Client: How does a binder satisfy a site that combines a strand's backbone hydrogen bonds, a greasy helix face and scattered charges? My target is a copper type II ascorbate-dependent monooxygenase C-terminal domain-containing protein from Acidobacteriota.

Target sequence: MPGFLPSASLGGWTPGFTPSNYPPGAAVTIRPGMDLVMQLHYHPTGVPHSDRSSVGLYFQETAPTRRMMDVALGSRAIDIPPGERRYRVTDSFTLPVDVEVTGIIPHAHYLARRMRGRAVLPGGRTTTLIDIREWDFNWQTHFRYQQPFRLPADTRIEMEFVYDNSESNPRNPSRPPKRVVWGPESTDEMAGLHAQVIPYSKEDAEELGRFLWGKMMREISNPGAPRRPD

Starting 86-residue minibinder: GLDFDDVDELRLIVELENDKGHVSTVEIILRRNDDGEFDAEMFMSNEFFGSNSYMAMAADDIDPDNIEEVIEPALEYAEYQLAFYS

A model of the two together, with the target as the first chain:
Amino acid sequence: MPGFLPSASLGGWTPGFTPSNYPPGAAVTIRPGMDLVMQLHYHPTGVPHSDRSSVGLYFQETAPTRRMMDVALGSRAIDIPPGERRYRVTDSFTLPVDVEVTGIIPHAHYLARRMRGRAVLPGGRTTTLIDIREWDFNWQTHFRYQQPFRLPADTRIEMEFVYDNSESNPRNPSRPPKRVVWGPESTDEMAGLHAQVIPYSKEDAEELGRFLWGKMMREISNPGAPRRPD
Amino acid sequence: GLDFDDVDELRLIVELENDKGHVSTVEIILRRNDDGEFDAEMFMSNEFFGSNSYMAMAADDIDPDNIEEVIEPALEYAEYQLAFYS
Repeated sequence: MPGFLPSASLGGWTPGFTPSNYPPGAAVTIRPGMDLVMQLHYHPTGVPHSDRSSVGLYFQETAPTRRMMDVALGSRAIDIPPGERRYRVTDSFTLPVDVEVTGIIPHAHYLARRMRGRAVLPGGRTTTLIDIREWDFNWQTHFRYQQPFRLPADTRIEMEFVYDNSESNPRNPSRPPKRVVWGPESTDEMAGLHAQVIPYSKEDAEELGRFLWGKMMREISNPGAPRRPD
Repeated sequence: GLDFDDVDELRLIVELENDKGHVSTVEIILRRNDDGEFDAEMFMSNEFFGSNSYMAMAADDIDPDNIEEVIEPALEYAEYQLAFYS
């Protein structure tokens, strides 16, 4: 069994599987020249369902030239000591192609105070993408720009989030403050900033996708990233 | 396991569901290139990222004997992204 399954709820699947190892409900049809389609349902609730439409119907509508893509910034390397007043989480990504920016999605839990995203253009000029000075986890917003704008290739998108795990933070869910690491519970923390972008061609979308793949692989291979405290 | 020697395209569709019923869908498409290796595209969606937005990624020249190099990281990343529903 691979030792890298992300959660207990994923326990039925392993890397290196073949279609013959799939749970009930997987369907495989093979003919000469035919593509292989496999489908997994991770948590059927005991209600059988539903994917008799699955072969070919999951086919994503791929617009030939303009597809909205997420540039994901964030960190799982969050480890905030009790009492820390200004814990910083940063990330960056340099665009390999021109994009149109249509929106931005920040996310963190109760300890986040300030959330900044900016773009550093190739000439060094900067543009603010988002600057939330008083984050409220109970009132989260996805932001869409009223007027989408272009960022050229070689622009660096930068994220900086600042957290306060002190007793003086009125939103701190713990009294006294506890050590907080990355995790899915509201008493854990997260740091995510997704810029929603549209490349100007299919070729540019593919190039952006290759760079985003590289970013994902570097993040997954970081052995120091905290896991849930459980 | 299965032998992929005669397969020109492999599609893997995985739905991950958390305890609250939120679903993240990962579609991984591997297409055999002229060198006999696979080029991969990956699309991930869930409601947290918005209904019209996809996390789209690509990798080239995947060794057919090591397709788990695509699948394992993709599923780990999808699970990481699904956690934002918490």

Consultant: The binder's first strand pairs with target L36 through Y42, while its fourth strand and helix meet the target helix around W213. All structures and outcomes here are computed, with nothing measured in a lab.

Client: What do S53A and F84W do together? The binder's loop serine touches target M68 and hydrogen-bonds to D70; its helical phenylalanine rests against target H107, M190 and G192.

Consultant: The mutant is a far poorer predicted binder, with no reliable placement on the target. Losing the hydroxyl or crowding in a larger ring could be responsible.

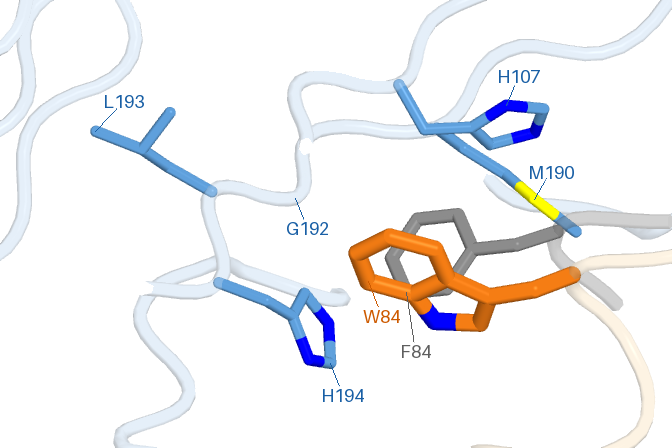
F84W is shown with the old side chain gray, the new one orange and target residues, including H107, M190 and G192, blue. Here and below, any dashes link polar atoms that lie close in one sampled model; a bond that most other predictions lack is treated as absent in the text.

Client: And Y54N? This loop tyrosine shares a backbone hydrogen bond with target D70.

Consultant: The modelled interaction gets weaker. The binder shifts, and asparagine only grazes target M68, M69 and D70. The ring may help position the loop.

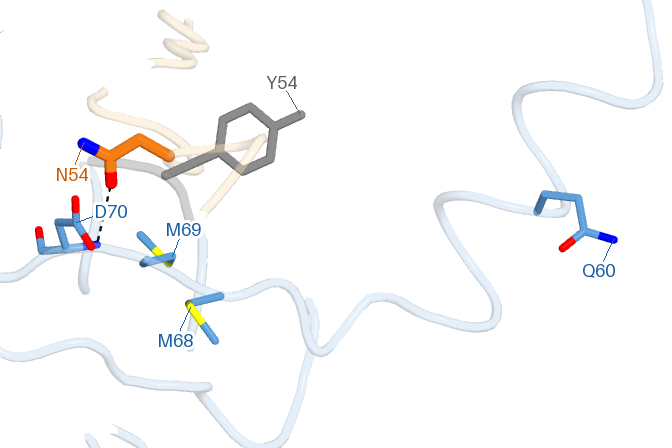
Y54N is shown with target M68, M69 and D70.

Client: What about F49L, in the loop whose backbone hydrogen-bonds to target Q196 at this residue?

Consultant: It underperforms in silico. The pose moves and leucine scarcely reaches Q196, suggesting that side-chain shape can influence even a backbone bond.

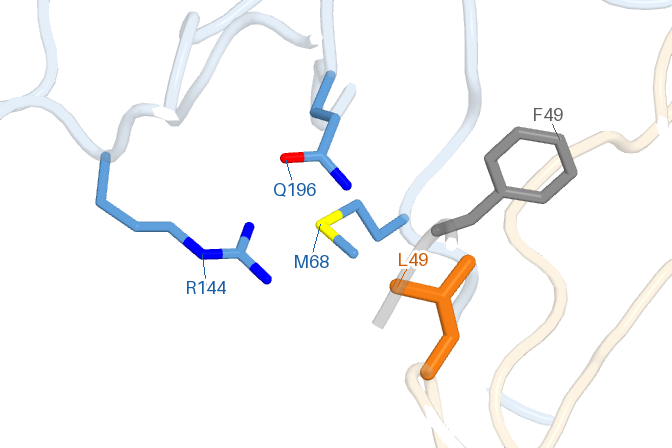
F49L is shown near target Q196, with the old binder laid onto the new pose.

Client: How about A58Y with E76D? The fourth-strand alanine touches target G209 and shares a backbone hydrogen bond with it; the helical glutamate forms a salt bridge with target R76.

Consultant: This is a better predicted binder and becomes the working design. Tyrosine keeps the backbone bond and lies across target E206, G209 and R210, while aspartate preserves the salt bridge. Broader coverage of the helix plausibly helps, though neither edit is tested alone.

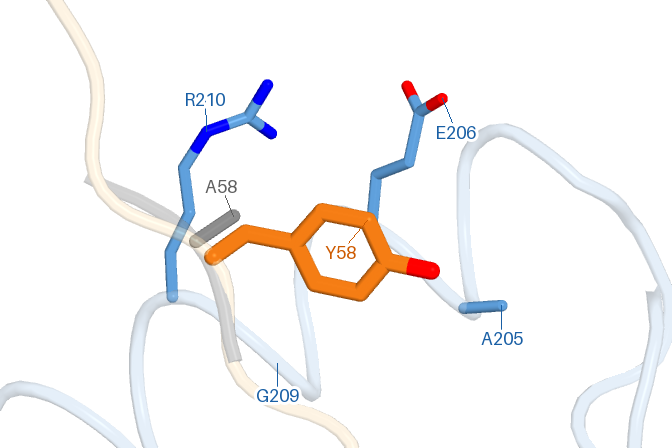
A58Y is shown with target E206, G209 and R210.

Client: What of the loop edits D19R and N52E? The aspartate hydrogen-bonds to target T45, and the asparagine brushes target M68.

Consultant: Predicted binding is about the same, so neither is kept. Arginine skims target P44 and T45, and glutamate remains peripheral. The lost hydrogen bond may matter little, or be offset as the pose shifts.

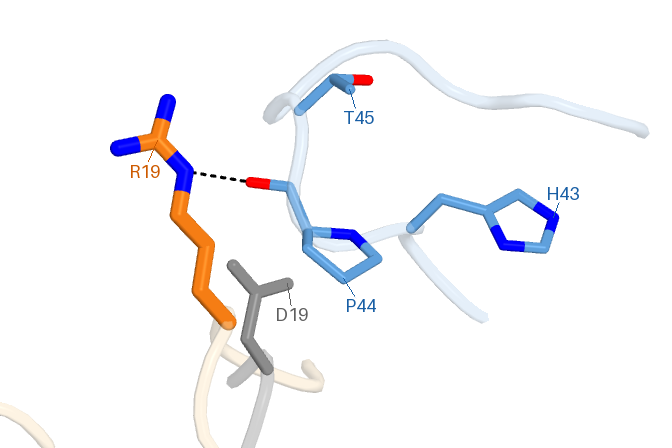
D19R is shown with target H43, P44 and T45.

Client: And I67V, at a helix position with no steady target contact?

Consultant: The modelled interaction is essentially unchanged, and isoleucine stays. Valine makes no lasting contact either, so the missing carbon probably matters little to the interface.

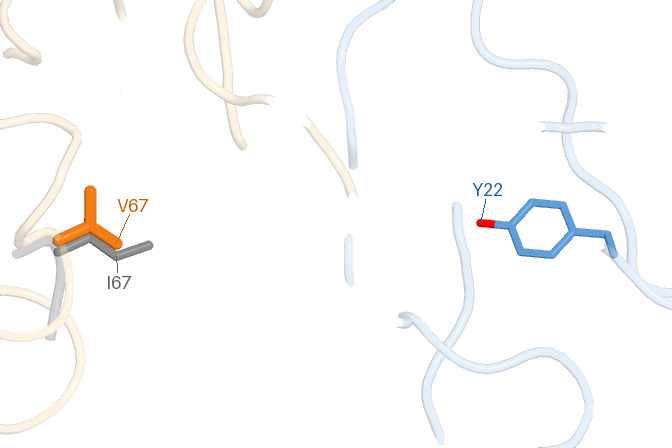
I67V is shown with target Y22.

Client: What happens with A59F and A83L? The first alanine, on the fourth strand, touches target W213; the second, on the helix, touches target W182.

Consultant: The mutant is less likely to bind, by the model. Phenylalanine still meets W213, while leucine meets target P184 and M190 instead. The binder shifts, and its E17 loses contact with target H41. Extra bulk at either site might disturb the fit.

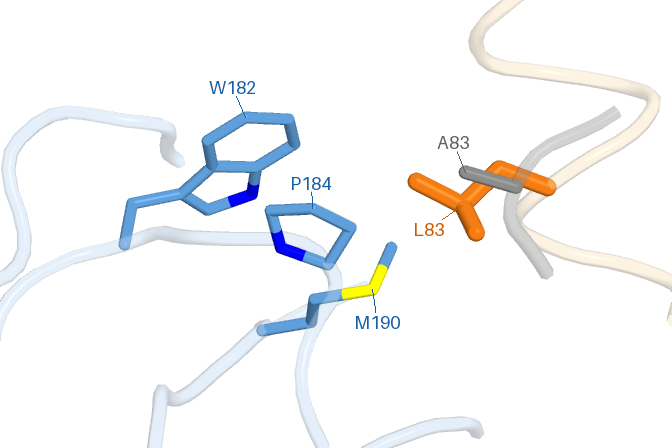
A83L is shown with target W182, P184 and M190.

Client: How does R11E fare? This first-strand arginine pairs through its backbone with target L36 and M38, touches V37 and hydrogen-bonds to Q60.

Consultant: It outperforms the working design in silico and is carried forward. Glutamate retains the pairing and the V37 contact but not the Q60 bond. In the shifted pose, binder I13 meets target Q39, binder Y77 meets target A72, and binder Y80 hydrogen-bonds to target H194. Binder E9 also no longer holds its charge near target D35. The benefit may come from this overall reseating, since the glutamate gains no partner of its own.

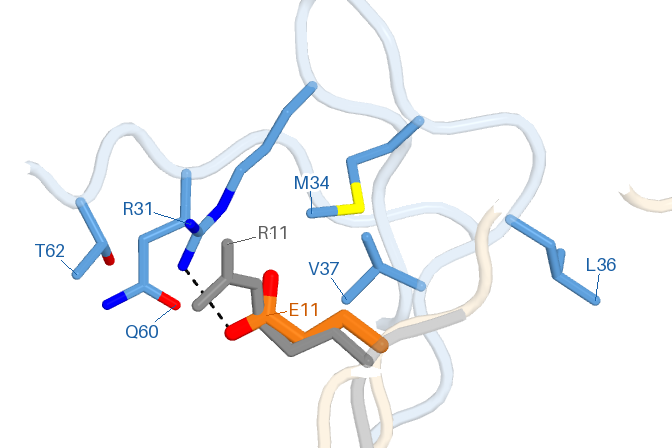
R11E is shown with target L36, V37 and Q60.

Client: What about M57L? This fourth-strand methionine nestles against target L212, W213 and M216.

Consultant: It is expected to be a weaker binder. Leucine reaches the same residues, but the pose moves and the binder's I13 and Y77 lose target Q39 and A72, respectively. Flexible methionine may fit where a branched side chain forces an adjustment.

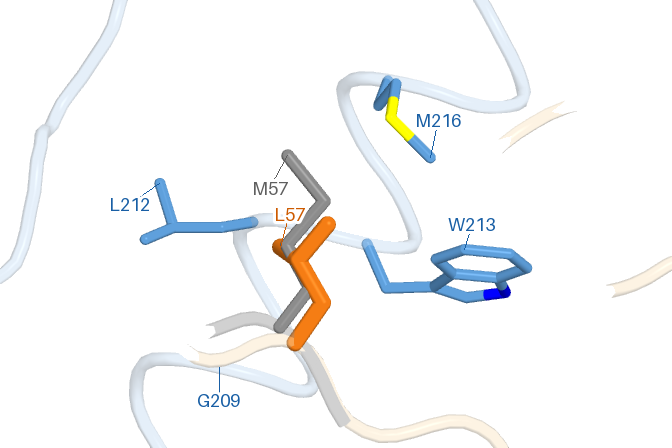
M57L is shown with target L212, W213 and M216.

Client: And E27Y with E72W? The second-strand glutamate only grazes target T62, and the helical one only grazes target W13.

Consultant: The modelled interaction gets much weaker. Tyrosine meets target F59, tryptophan finds no steady partner, and binder Y80 loses its bond to target H194. These contacts don't readily explain so large a drop.

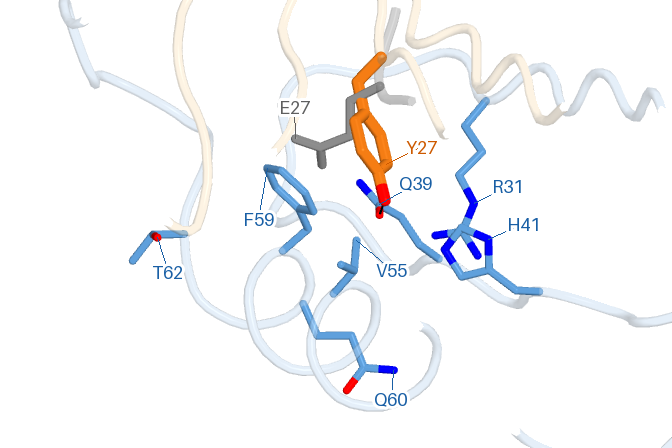
E27Y is shown with target F59, Q60 and T62.

Client: What do M57Q and Y85L do? The methionine occupies that same hydrophobic patch, and the helical tyrosine hydrogen-bonds to target D70 and touches I105.

Consultant: They make a far poorer predicted binder. Glutamine still lies against target L212, W213 and M216, but leucine has no stable contact. A polar amide on a greasy surface and the loss of tyrosine's ring and hydroxyl could each contribute.

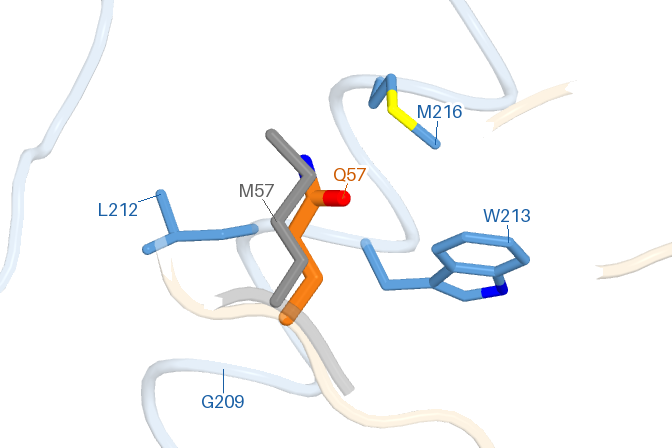
M57Q is shown with target L212, W213 and M216.

Client: How about I13T with Y54N? The first-strand isoleucine pairs with target M38 and L40 and touches Q39; the loop tyrosine now leans on target R67.

Consultant: The mutant underperforms in silico. Threonine keeps the backbone pairing but loses Q39, and asparagine hardly reaches R67. Since Y54N was unfavorable alone earlier, the threonine cannot be assigned the blame.

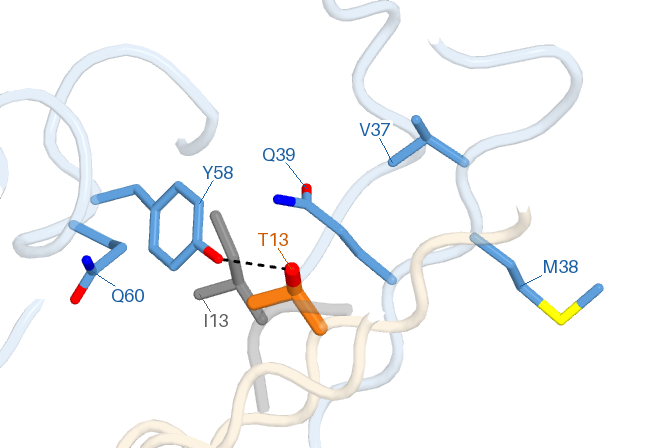
I13T is shown with target V37, M38 and Q39.

Client: And A74L, where the helical alanine has no lasting target contact?

Consultant: By the model, binding becomes less likely. Leucine reaches target W213 and M216, but the binder shifts and its first strand loses packing against target M38 and Q39. The added bulk may act as a wedge, gaining contact here at a cost elsewhere.

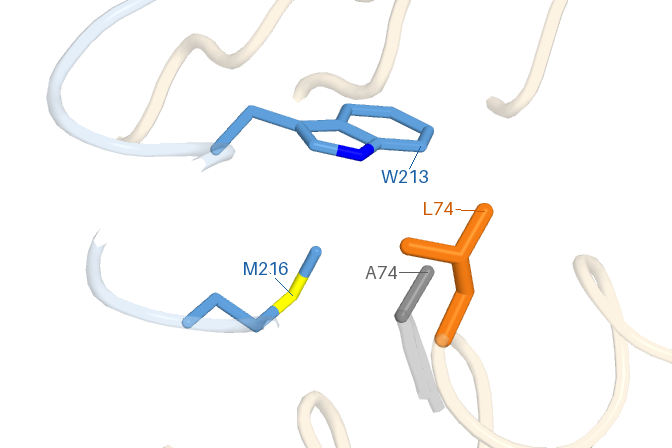
A74L is shown with target W213 and M216, with the old binder laid onto the new pose.

Client: What does E17S do? This first-strand glutamate pairs through its backbone with target Y42 and rests against H43.

Consultant: The result is a poorer predicted binder. Serine holds neither contact. The longer side chain may help secure this end of the paired strands.

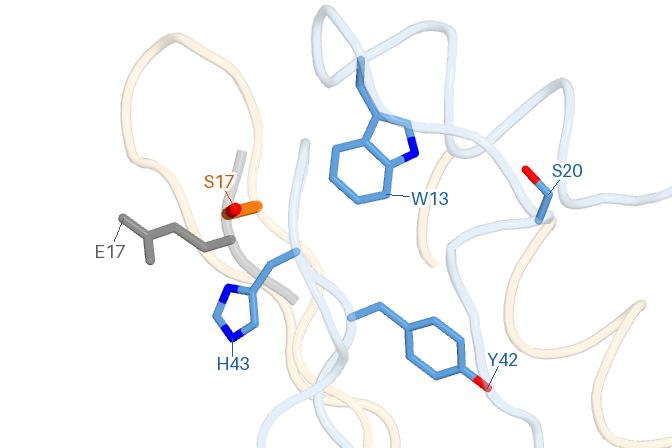
E17S is shown with target Y42 and H43.

Client: What about A59G, at the fourth-strand alanine touching target W213?

Consultant: It is expected to be a much weaker binder. Glycine scarcely meets W213, and binder P73 loses that contact too. Removing the methyl probably sacrifices close packing, and glycine may also loosen the strand.

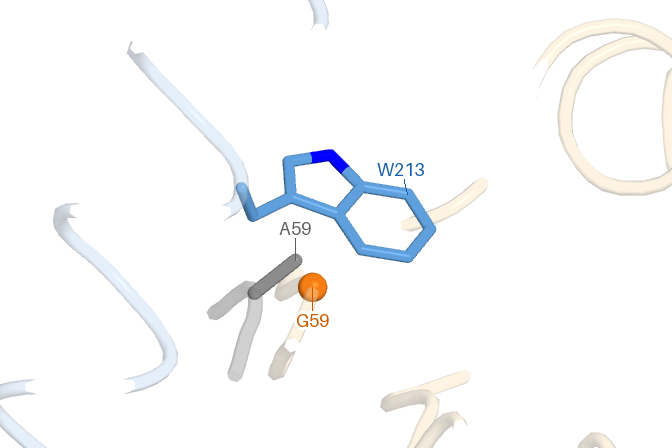
A59G is shown with target W213.

Client: And D76V with Q81H, both on the helix? The aspartate forms a salt bridge with target R76, and the glutamine hydrogen-bonds to target D70.

Consultant: This mutant greatly underperforms in silico. Valine trades the salt bridge for contact with target M216 and I220. Histidine keeps the D70 bond and meets target H194, which binder Y80 loses. Either the missing charge or the disturbance around H194 could explain it.

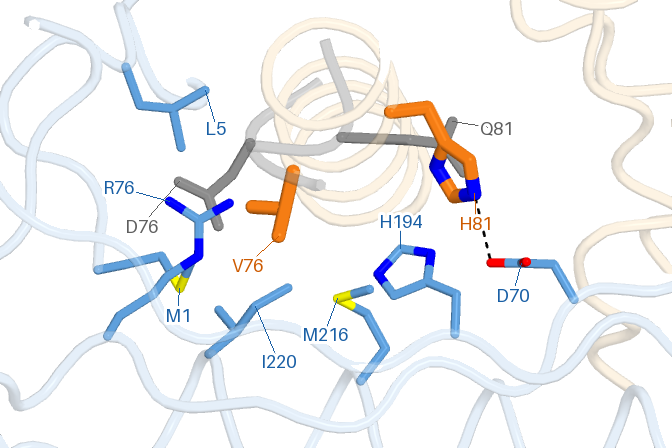
D76V and Q81H are shown with target D70, R76, H194, M216 and I220.

Client: Which design comes out best overall?

Consultant: The one carrying R11E, A58Y and E76D, a far better predicted binder than the start: GLDFDDVDELELIVELENDKGHVSTVEIILRRNDDGEFDAEMFMSNEFFGSNSYMAMYADDIDPDNIEEVIEPALDYAEYQLAFYS

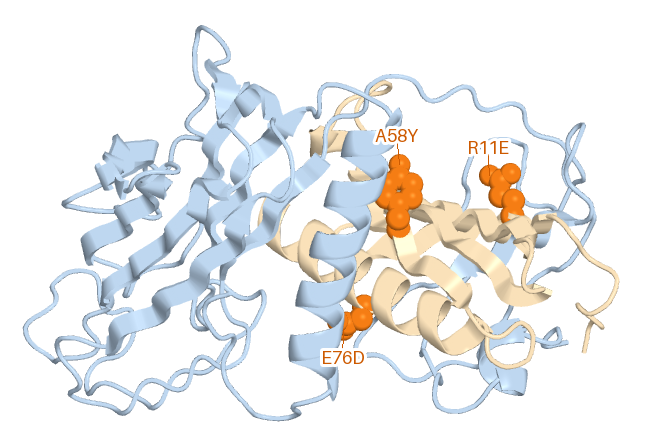
The final complex shows the target pale blue, the binder pale orange and the side chains that differ from the start as orange spheres.

Client: So what does this target want from a binder?

Consultant: The predictions favor a binder strand, E9 through E17, paired with target D35 through Y42, with glutamate over arginine at 11 and over serine at 17. Against the target helix, they favor flexible, hydrophobic M57 and small A59, alongside an aromatic ring at binder position 58, whose support comes only jointly with E76D.

On the binder helix, the favored design keeps an acid at 76 facing target R76, aromatic Y80 and F84 near target H194, and hydrogen-bonding Q81 and Y85 near target D70, though these preferences rest on contacts and paired edits. The predictions also favor keeping the rings of binder F49 and Y54, and avoiding glycine at 59 or leucine at 57 or 74. Added hydrophobic contact appears useful only when the rest of the interface stays seated.